How does a protein grip a surface made largely of loops, where greasy side chains sit right beside charged ones? That is the problem at this site on UreE, a urease accessory protein from Helicobacter acinonychis. Leucines and a proline lie among arginine, lysine and acidic residues, and any polar group that a binder shields from water needs a new partner.

The target sequence is: MIIERLTGNLRDLNPLDFKVDYVDLEWFETRKKIARFKTRQGKDIAIRLKDAPKLGLSQGDILFKEEKEIIAINILDSEVIHIQAKSVAEVAKICYEIGNRHATLYYGESQFEFKTPFEKPTLALLEKLGVQNRVLSSKLDSKERLTVSMPHNEPNFKVSLASDFKVVMK

The binder is a 118-residue nanobody, which starts as: EVQLVESGGGLVQPGGSLRLSCAASGFTISNEPMSWVRQAPGKGLEWIGRIETGGTKTYNPSLQSLVTISRDNSKNTLYLQMNSLRAEDTATYYCARGDKDTYQLGYWGQGTTVTVSS

Predicted structure:
């Protein structure tokens, strides 16, 4: 079946009485607006999102919900550099250096904590800067991604409005 | 071994207040979403609310004015504050550990019983 918009997120549902089937995505696959997937239960599903989320598909986003059956997004764990800044000055340095590399940066769970996909050059940079970090398997959820401005004249990209759900700011 | 032990239940008069505790062991409570669920005698399970790993709280809309969920990470303990209790709030109250990715409830405590009666 073709899915044209998201119908919510698992975090907003009463957790009782639902069966959930998943589409597993890598963190770098979450920005697709038109795609075909196979769920864990083997169902073929197609998306053609008219109002795709700006940050991409997030953990627990609901593709299909009917009565007590749900198909939702799962973002697979990957190797992630967890970064802990200790001051506003360090936050500025991390954001500037990571941004200058055009690398993807995510908010962490704690104040001044960030996450970025593991790459050796990125790790070496953080070590050179003396920034506290550790590498572990974890999830890069799209809703935690730092926003990047889109150039007006960038070819092949359109800004999509998120008409079907509310973006949660922390 | 993951364990959740609820306490603080008992008899309370209508209009009263009560704070339930859920002591967790075998995991760090701040690393998983934690929920409270209740079951009135002869009724089904009713989800009360959840505290996320980051501290964001989500409540059952029908109960949100009556309850407050909190946790003390230094004691590895989850709390449910209940106010303005009524006879219909008589139930067994459970804490449960959710999955941070799926929000499904996998580990449950034994429950603590609250009786609201004059």
């Amino acid at each position: 079946m073709i899915i044209e918009r998201l119908t919510g997120n698992l975090r907003d549902l009463n957790p009782l009485d639902f069966k959930v089937d998943y589409v597993d995505l890598e963190w770098f696959e979450t920005r697709k607006k038109i795609a075909r997937f196979k769920t864990r239960q083997g169902k073929d599903i197609a998306i053609r999102l008219k109002d795709a989320p700006k940050l991409g598909l997030s953990q627990g986003d609901i593709l299909f919900k009917e009565e007590k059956e749900i198909i939702a997004i799962n973002i697979l764990d990957s190797e992630v550099i967890h970064i802990q800044a200790k001051s506003v000055a360090e936050v500025a340095k991390i954001c500037y250096e990571i941004g200058n590399r055009h690398a993807t940066l995510y908010y962490g769970e704690s104040q001044f904590e960030f996450k970025t996909p593991f790459e050796k050059p990125t790790l070496a940079l953080l070590e050179k800067l003396g920034v506290q970090n550790r590498v572990l398997s974890s999830k890069l959820d799209s809703k935690e991604r730092l926003t990047v401005s889109m150039p007006h004249n960038e070819p092949n990209f359109k800004v999509s409005l998120a008409s079907d759900f509310k973006v949660v700011m922390k | 071994e993951v364990q959740l032990v609820e306490s603080g239940g008992g008899l309370v008069q209508p209009g009263g207040s009560l704070r339930l505790s859920c002591a967790a062991s075998g995991f760090t409570i701040s690393n998983e979403p934690m929920s409270w669920v209740r079951q009135a005698p002869g009724k089904g399970l009713e989800w009360i609310g959840r505290i996320e790993t980051g501290g964001t709280k989500t409540y059952n809309p029908s109960l949100q004015s009556l309850v407050t969920i909190s946790r003390d990470n230094s004691k590895n303990t989850l709390y449910l504050q209940m106010n303005s209790l009524r006879a219909e709030d008589t139930a067994t109250y459970y804490c449960a550990r959710g999955d941070k990715d799926t929000y499904q409830l996998g580990y449950w405590g034994q429950g603590t019983t609250v009786t609201v009666s004059s």

Residues are numbered sequentially along each chain, without an antibody numbering scheme. Every structure and outcome here is a model's prediction, plausible but never checked by experiment. Each variant is built on and compared with the best design so far, called the template.

Would a variant with tyrosine in place of Glu32, serine in place of Gly54 and phenylalanine in place of Tyr103 outcompete the starting design? Of the old residues, only Tyr103 in CDR3 steadily touches the target, at Leu10 and Arg11. No, it is predicted to lose narrowly. Phe103 keeps only the Arg11 contact, and the other new residues find no partner. The binder's Glu52 gains a salt bridge to Arg11, but its Asp101 loses a backbone hydrogen bond to target Gln59. No single mutation can be blamed.

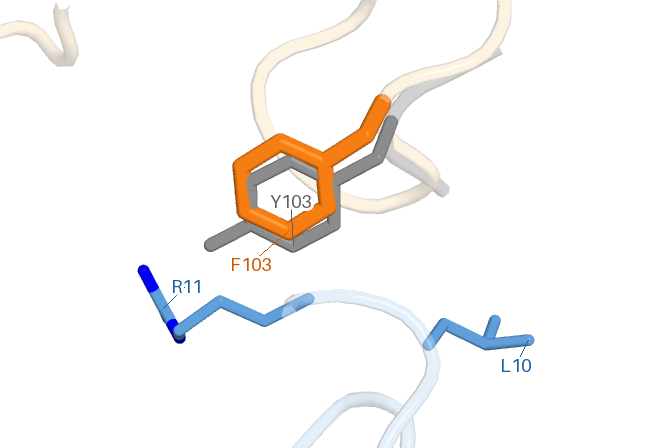
Phenylalanine in place of Tyr103 near target Leu10 and Arg11, with the old side chain gray, the new one orange and target residues blue. Dashes in these pictures mark polar contacts in a single prediction; only those that persist from model to model count as bonds in the text.

Should we expect lysine in place of Asn31, methionine in place of Pro33 and phenylalanine in place of Tyr103 to change binding? The first two, in CDR1, have no steady target contact, while Tyr103 rests on Leu10 and Arg11. Yes, predicted binding improves, and this variant becomes the template. Phe103 keeps both partners, and the binder's Glu52 again pairs with Arg11. Neither Lys31 nor Met33 settles against the target, so the contacts leave the source of the gain unclear.

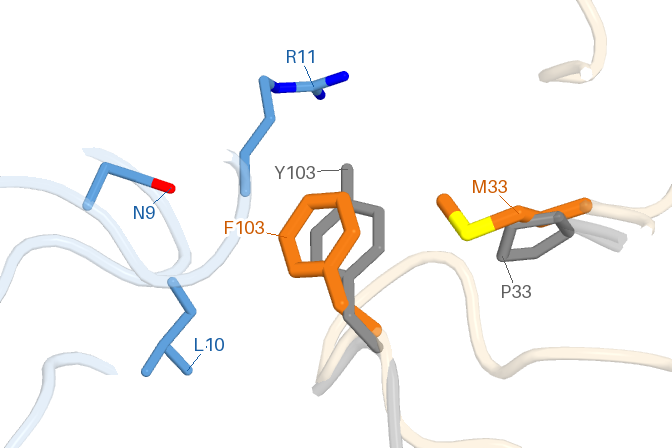
Phenylalanine in place of Tyr103 and methionine in place of Pro33, with target Asn9, Leu10 and Arg11.

Can we put glutamate in place of Phe103, which lies against target Leu10 and Arg11, without losing binding? No, predicted binding drops sharply, and the model cannot place the binder with confidence. Glutamate might seem a natural partner for arginine, but this spot probably needs a ring to cover the leucine and the hydrocarbon stretch of the arginine side chain.

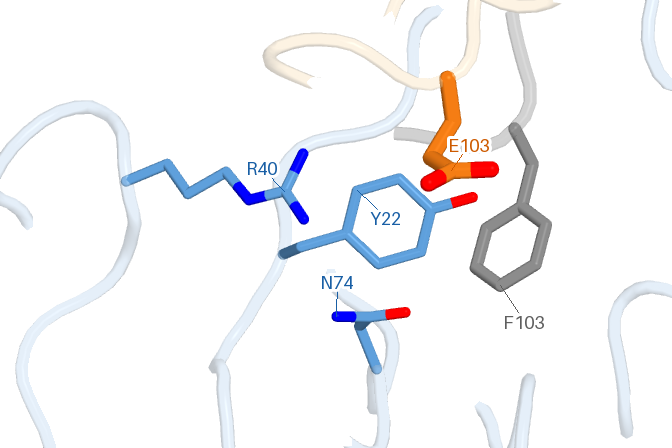
Glutamate in place of Phe103, with the old binder laid onto the new pose and target Tyr22, Arg40 and Asn74 drawn.

Does histidine in place of Thr102, a CDR3 residue resting on target Tyr22, improve recognition? No, modelled recognition is far worse. His102 leaves Tyr22 and only grazes target Lys139, while its neighbor Asp101 loses its hold on target Gln59. New hydrogen bonds from the binder's Arg50 and Thr58 to the target backbone do not compensate. The larger ring may not fit where threonine sits.

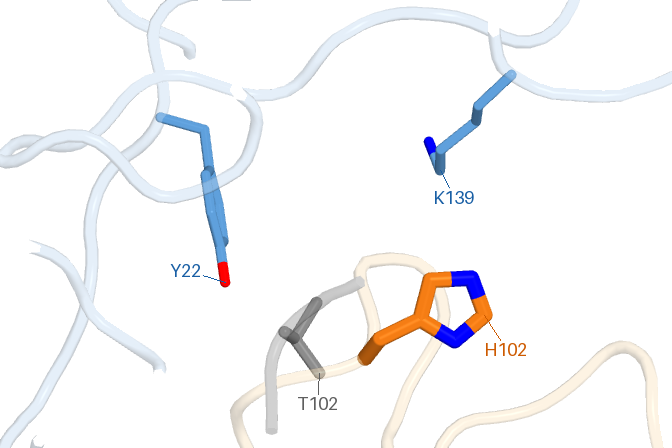
Histidine in place of Thr102, with target Tyr22 and Lys139.

Would tryptophan in place of Arg50, methionine in place of Phe103 and leucine in place of Gln104 beat the template? Arg50, in CDR2, hydrogen bonds to the backbone of target Arg11, despite their like charges. Phe103 covers target Leu10 and Arg11, and Gln104 brushes target Phe18 and Val20. No, this variant is predicted to lose heavily, and no reliable pose emerges. Removing both a backbone bond and a well-seated ring could explain it, though the mutations cannot be judged separately.

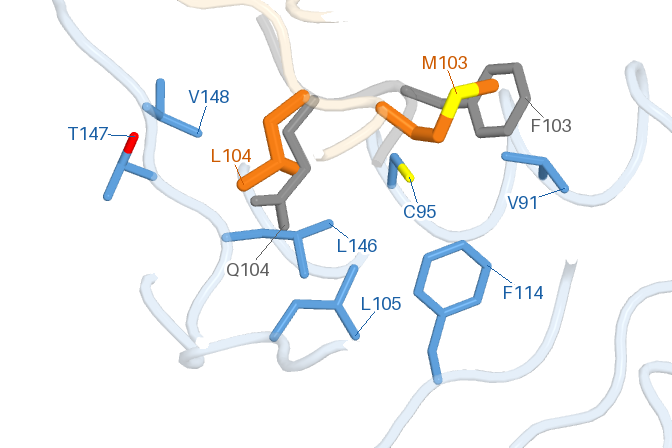
Methionine in place of Phe103 and leucine in place of Gln104, with the old binder laid onto the new pose near target residues including Val91, Phe114 and Leu146.

Will asparagine in place of Lys100, a CDR3 residue just within reach of target Glu109, leave binding intact or change it? The prediction is a change for the worse. Asn100 makes no lasting contact, and the adjacent Asp101 stops nestling against target Gln59 and Lys139. Even a loosely held positive charge may help position this loop near the glutamate.

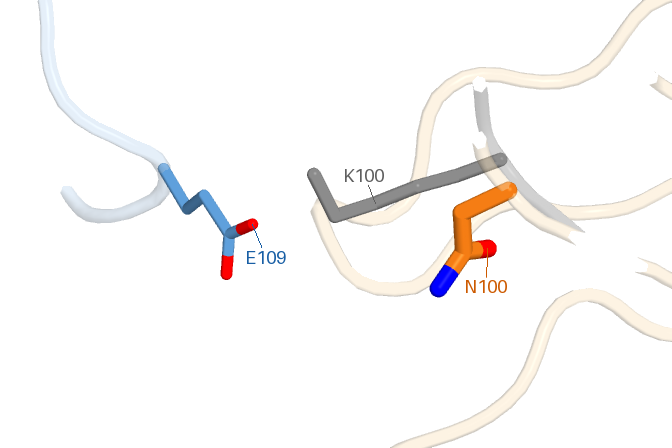
Asparagine in place of Lys100, with target Glu109.

Can we order histidine in place of Gly98, which has no steady target contact, without worrying about binding? Yes, binding is predicted to improve, and His98 joins the template. The new CDR3 ring lies against target Pro15. Elsewhere, the binder's Met33, Leu45 and Arg50 now press on target Arg11, Leu16 and Asp12, respectively. Aromatic rings often pair well with proline, and this one probably fills space that glycine leaves empty.

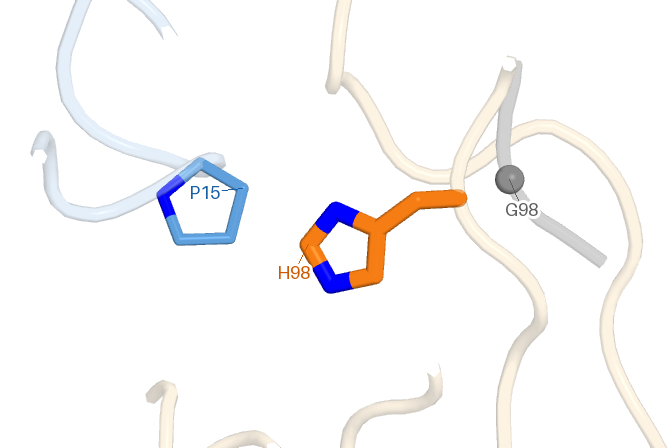
Histidine in place of Gly98, with target Pro15.

Does tryptophan in place of the binder's Leu105, which also touches target Pro15, confer better recognition? No, predicted recognition falls steeply. Trp105 reaches both Pro15 and Leu16, but the framework's Trp47 loses those same partners, and Arg50 loses its bond to the backbone of target Arg11. The bulky side chain seems to win its contacts by crowding out others.

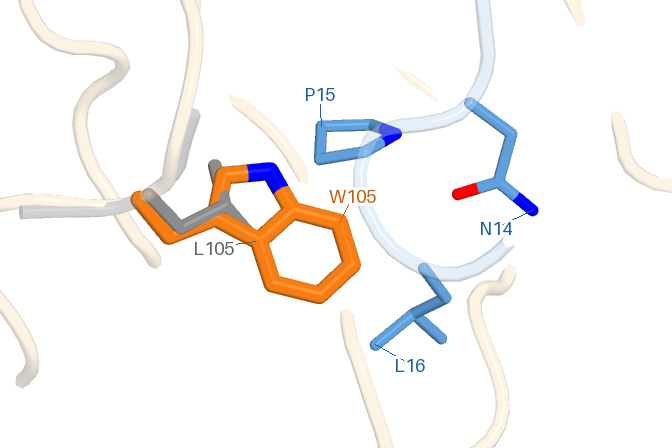
Tryptophan in place of Leu105, with target Asn14, Pro15 and Leu16.

Would a variant with tyrosine in place of Arg50 outcompete the template? The arginine now hydrogen bonds to the backbone of target Arg11, Asp12 and Leu13, and leans on Asp12. No, it is expected to lose by a wide margin, and its position on the target is uncertain. Arginine can donate hydrogen bonds to several backbone carbonyls at once, which a tyrosine hydroxyl probably cannot imitate.

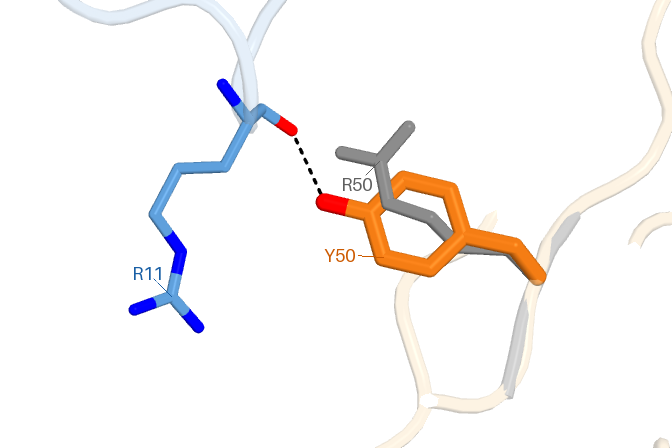
Tyrosine in place of Arg50, with the old binder laid onto the new pose and target Arg11 drawn.

Should we expect binding to change with leucine in place of Arg50, glutamine in place of Glu52 and valine in place of Thr102? Arg50 holds the target backbone, Glu52 forms a salt bridge with target Arg11 while sitting near Asp12, and Thr102 skims target Leu10 and Tyr22. Yes, computed binding is much worse, with no dependable pose. Losing Arg50 is a plausible cause, given the previous variant, but the other mutations may contribute.

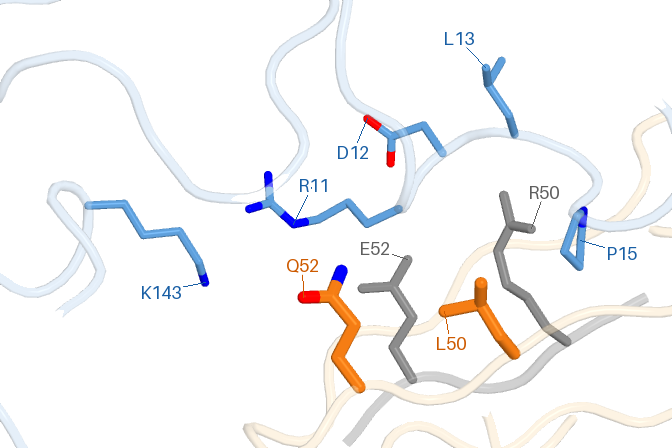
Leucine in place of Arg50 and glutamine in place of Glu52, with target Arg11, Asp12, Leu13, Pro15 and Lys143.

Can we safely order isoleucine in place of Gln104? In this template the glutamine lies against target Phe18 and hydrogen bonds to its backbone. No, binding is predicted to drop a long way, and the model settles on no clear arrangement. An isoleucine side chain cannot form hydrogen bonds, which suggests that the polar link matters more here than a greasy surface.

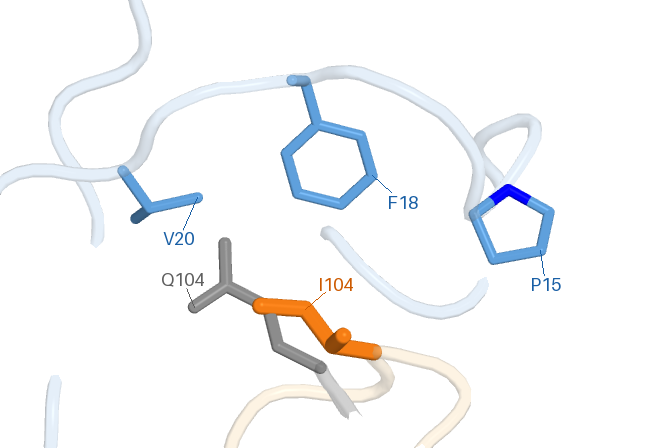
Isoleucine in place of Gln104, with target Pro15, Phe18 and Val20.

Does recognition improve with arginine in place of His98, arginine in place of Lys100 and asparagine in place of Asp101? His98 sits on target Pro15, and Lys100 pairs with target Glu109. Asp101, though near the target's like-charged Asp77, forms a salt bridge with Lys139 and bonds through its own backbone to Gln59. No, modelled recognition is much poorer. Arg100 keeps its salt bridge, while Asn101 keeps only the Gln59 bond. Arg98 still touches Pro15 and bonds to the backbone of target Leu10, Arg11 and Leu13, but the binder's Arg50 loses its Arg11 bond. Competition between these arginines, the lost Lys139 pairing, or both may be responsible.

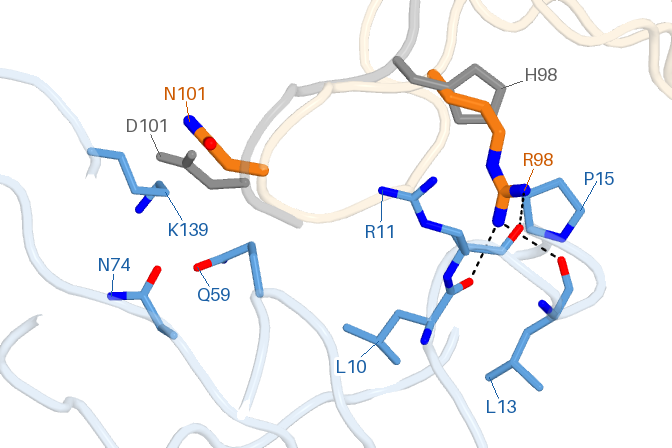
Arginine in place of His98 and asparagine in place of Asp101, with target residues including Arg11, Pro15, Gln59 and Lys139.

Would arginine in place of Phe103, leucine in place of Gln104 and aspartate in place of Gly106 outdo the template? Phe103 contacts target Leu10, Arg11 and Gln59, Gln104 holds target Phe18, and Gly106 has no steady partner. No, the variant is predicted to fall far behind, with no trustworthy pose. The causes cannot be separated, but the result echoes the single mutations that put a charge at 103 or a hydrocarbon at 104.

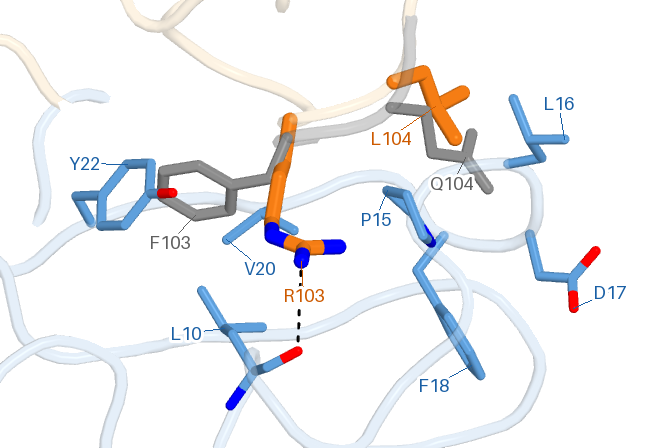
Arginine in place of Phe103 and leucine in place of Gln104, with the old binder laid onto the new pose near target residues including Leu10, Pro15 and Phe18.

Will isoleucine in place of Thr28, tyrosine in place of Phe103 and glycine in place of Gln104 preserve binding or alter it? Thr28 has no regular contact, Phe103 meets target Leu10, Arg11 and Gln59, and Gln104 bonds to target Phe18. Predicted binding changes greatly for the worse. Tyr103 keeps the ring's partners and Ile28 stays out of contact, but Gly104 lets go of the target. The binder's Met33, Leu45 and Arg50 also lose packing. The missing glutamine is the likeliest cause, although it is not tested alone here.

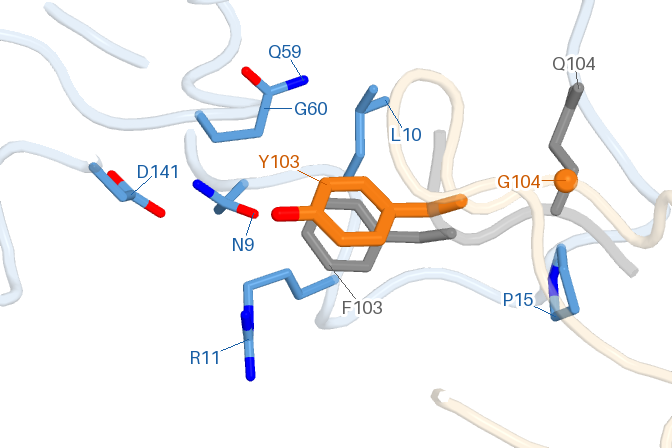
Tyrosine in place of Phe103 and glycine in place of Gln104, with target residues including Leu10, Arg11, Pro15 and Gln59.

Can we order tyrosine in place of Glu52, arginine in place of Lys100 and tyrosine in place of Phe103 without losing binding? Glu52 pairs with target Arg11 but lies near the negative Asp12. Lys100 pairs with target Glu109, and Phe103 covers target Leu10, Arg11 and Gln59. Yes, binding is expected to improve, and all three mutations enter the template. Tyr52 lies along Arg11 and hydrogen bonds to its backbone and to Asp12, while Arg100 and Tyr103 keep their predecessors' contacts. Trading repulsion for a hydrogen bond at Asp12 may explain the gain, though this variant does not isolate it.

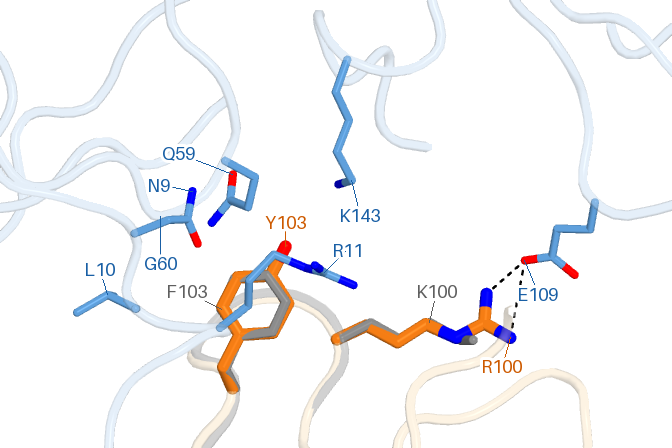
Tyrosine in place of Phe103 and arginine in place of Lys100, with target residues including Leu10, Arg11, Gln59 and Glu109.

Do glutamate in place of Tyr52, phenylalanine in place of Tyr103 and serine in place of Gln104 improve recognition? On the target, Tyr52 holds Arg11 and Asp12, Tyr103 covers Leu10, Arg11 and Gln59, and Gln104 holds Phe18. No, computed recognition worsens greatly. Phe103 keeps its partners and adds target Gly60, but Glu52 sits near Asp12 without recovering its salt bridge, and Ser104 merely grazes target Pro15. Renewed repulsion and a side chain too short to reach Phe18 could both contribute.

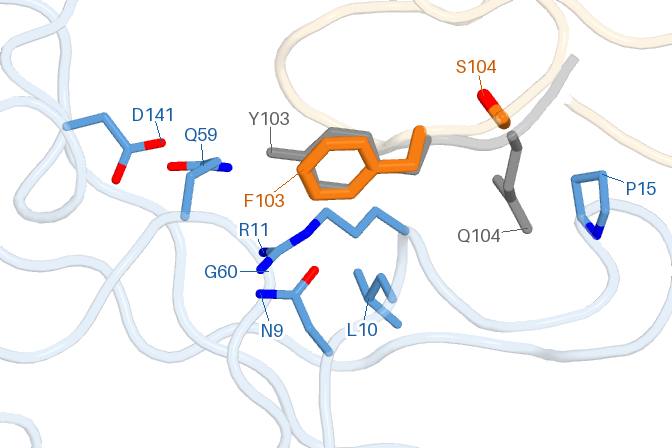
Phenylalanine in place of Tyr103 and serine in place of Gln104, with target residues including Leu10, Arg11, Pro15 and Gly60.

Would isoleucine in place of His98, the ring on target Pro15, outcompete the template? No, the model expects it to lose. Ile98 has no steady contact, although the binder's Tyr52 and Thr53 pick up target Asp164. A branched side chain probably matches the proline less well than a flat ring, even though it is more hydrophobic.

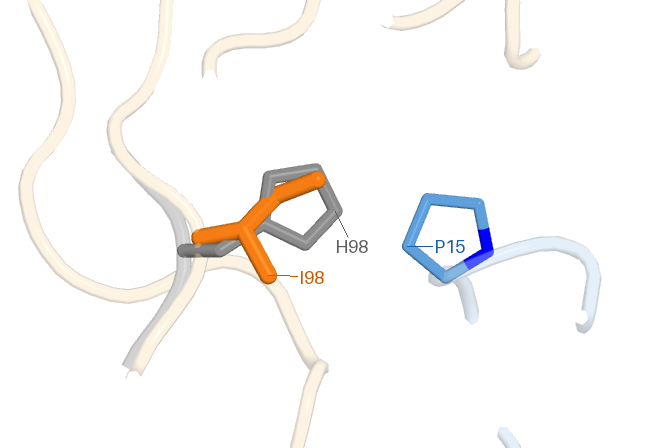
Isoleucine in place of His98, with target Pro15.

Should we expect lysine in place of Arg100, the salt bridge partner of target Glu109, to leave binding intact or change it? Predicted binding stays about the same, and the template keeps its arginine. Lysine forms the same bridge, so the positive charge seems to matter more than which residue supplies it. This also suggests that the gain seen when Arg100 arrives comes from one or both of the accompanying tyrosines.

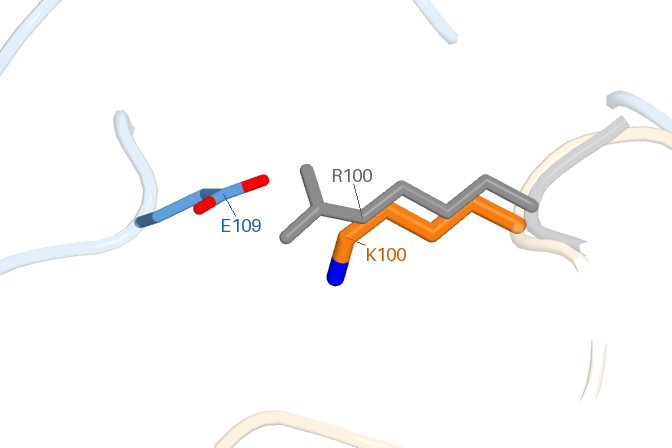
Lysine in place of Arg100, with target Glu109.

Can we put leucine in place of Ile29, glutamate in place of Tyr52 and glutamine in place of His98 without sacrificing binding? Ile29 has no stable contact, Tyr52 engages target Arg11 and Asp12, and His98 rests on target Pro15. No, predicted binding falls sharply. The pose shifts, Leu29 and Glu52 have no steady partners, and Gln98 only skims Pro15. The binder's Lys31, Met33 and Trp47 lose their contacts with target Ser110, Arg11 and Asn14, respectively. Removing both rings probably loosens the hold on the target loop.

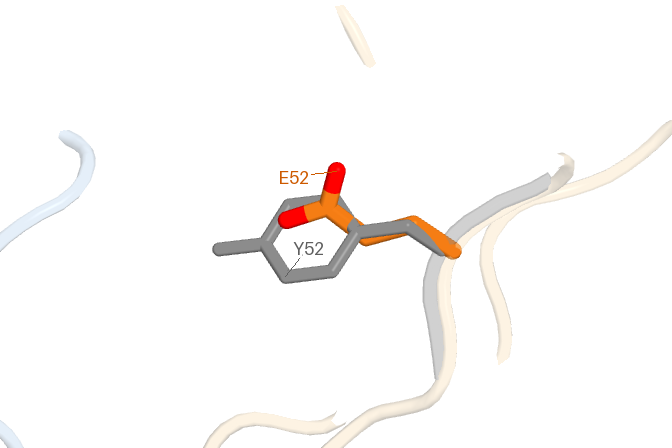
Glutamate in place of Tyr52, with the old binder laid onto the new pose and no target residue close enough to draw.

The best design overall carries Lys31, Met33, Tyr52, His98 and Arg100, with position 103 back at its original tyrosine. It is predicted to bind far better than the starting design, and its interface is modelled with confidence.

Its sequence is: EVQLVESGGGLVQPGGSLRLSCAASGFTISKEMMSWVRQAPGKGLEWIGRIYTGGTKTYNPSLQSLVTISRDNSKNTLYLQMNSLRAEDTATYYCARHDRDTYQLGYWGQGTTVTVSS

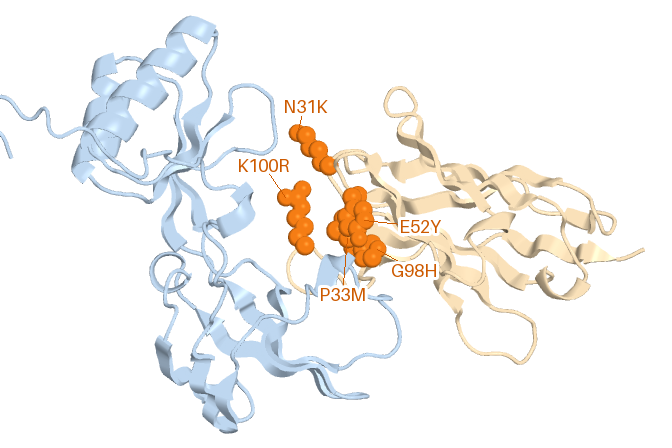
The whole final complex, with the target pale blue, the binder pale orange and side chains that differ from the start as orange spheres.

The predictions favor a binder that grips the target loop region from Leu10 to Phe18 by its backbone as well as its side chains. The binder's Arg50 and Gln104 supply long polar side chains that bond to that backbone, and every variant replacing either fares far worse. Flat rings suit the neighboring surfaces: histidine at 98 against target Pro15, tyrosine or phenylalanine at 103 over target Leu10 and Arg11, and probably tyrosine at 52 beside target Arg11 and Asp12. The binder's Leu45, Trp47, Leu105 and Trp108 form a hydrophobic cover over the target's Pro15 and Leu16.

Beyond that region, the predictions favor lysine or arginine at 100 for target Glu109, a compact threonine at 102 and, less certainly, aspartate at 101 for target Lys139. The binder's Lys31 and Met33 touch the target in the final model, but their separate value is untested. The modelled results argue against a charge at 103, extra bulk at 102 or 105, and trading a hydrogen-bonding side chain for a greasy one simply because a hydrophobic target residue is nearby.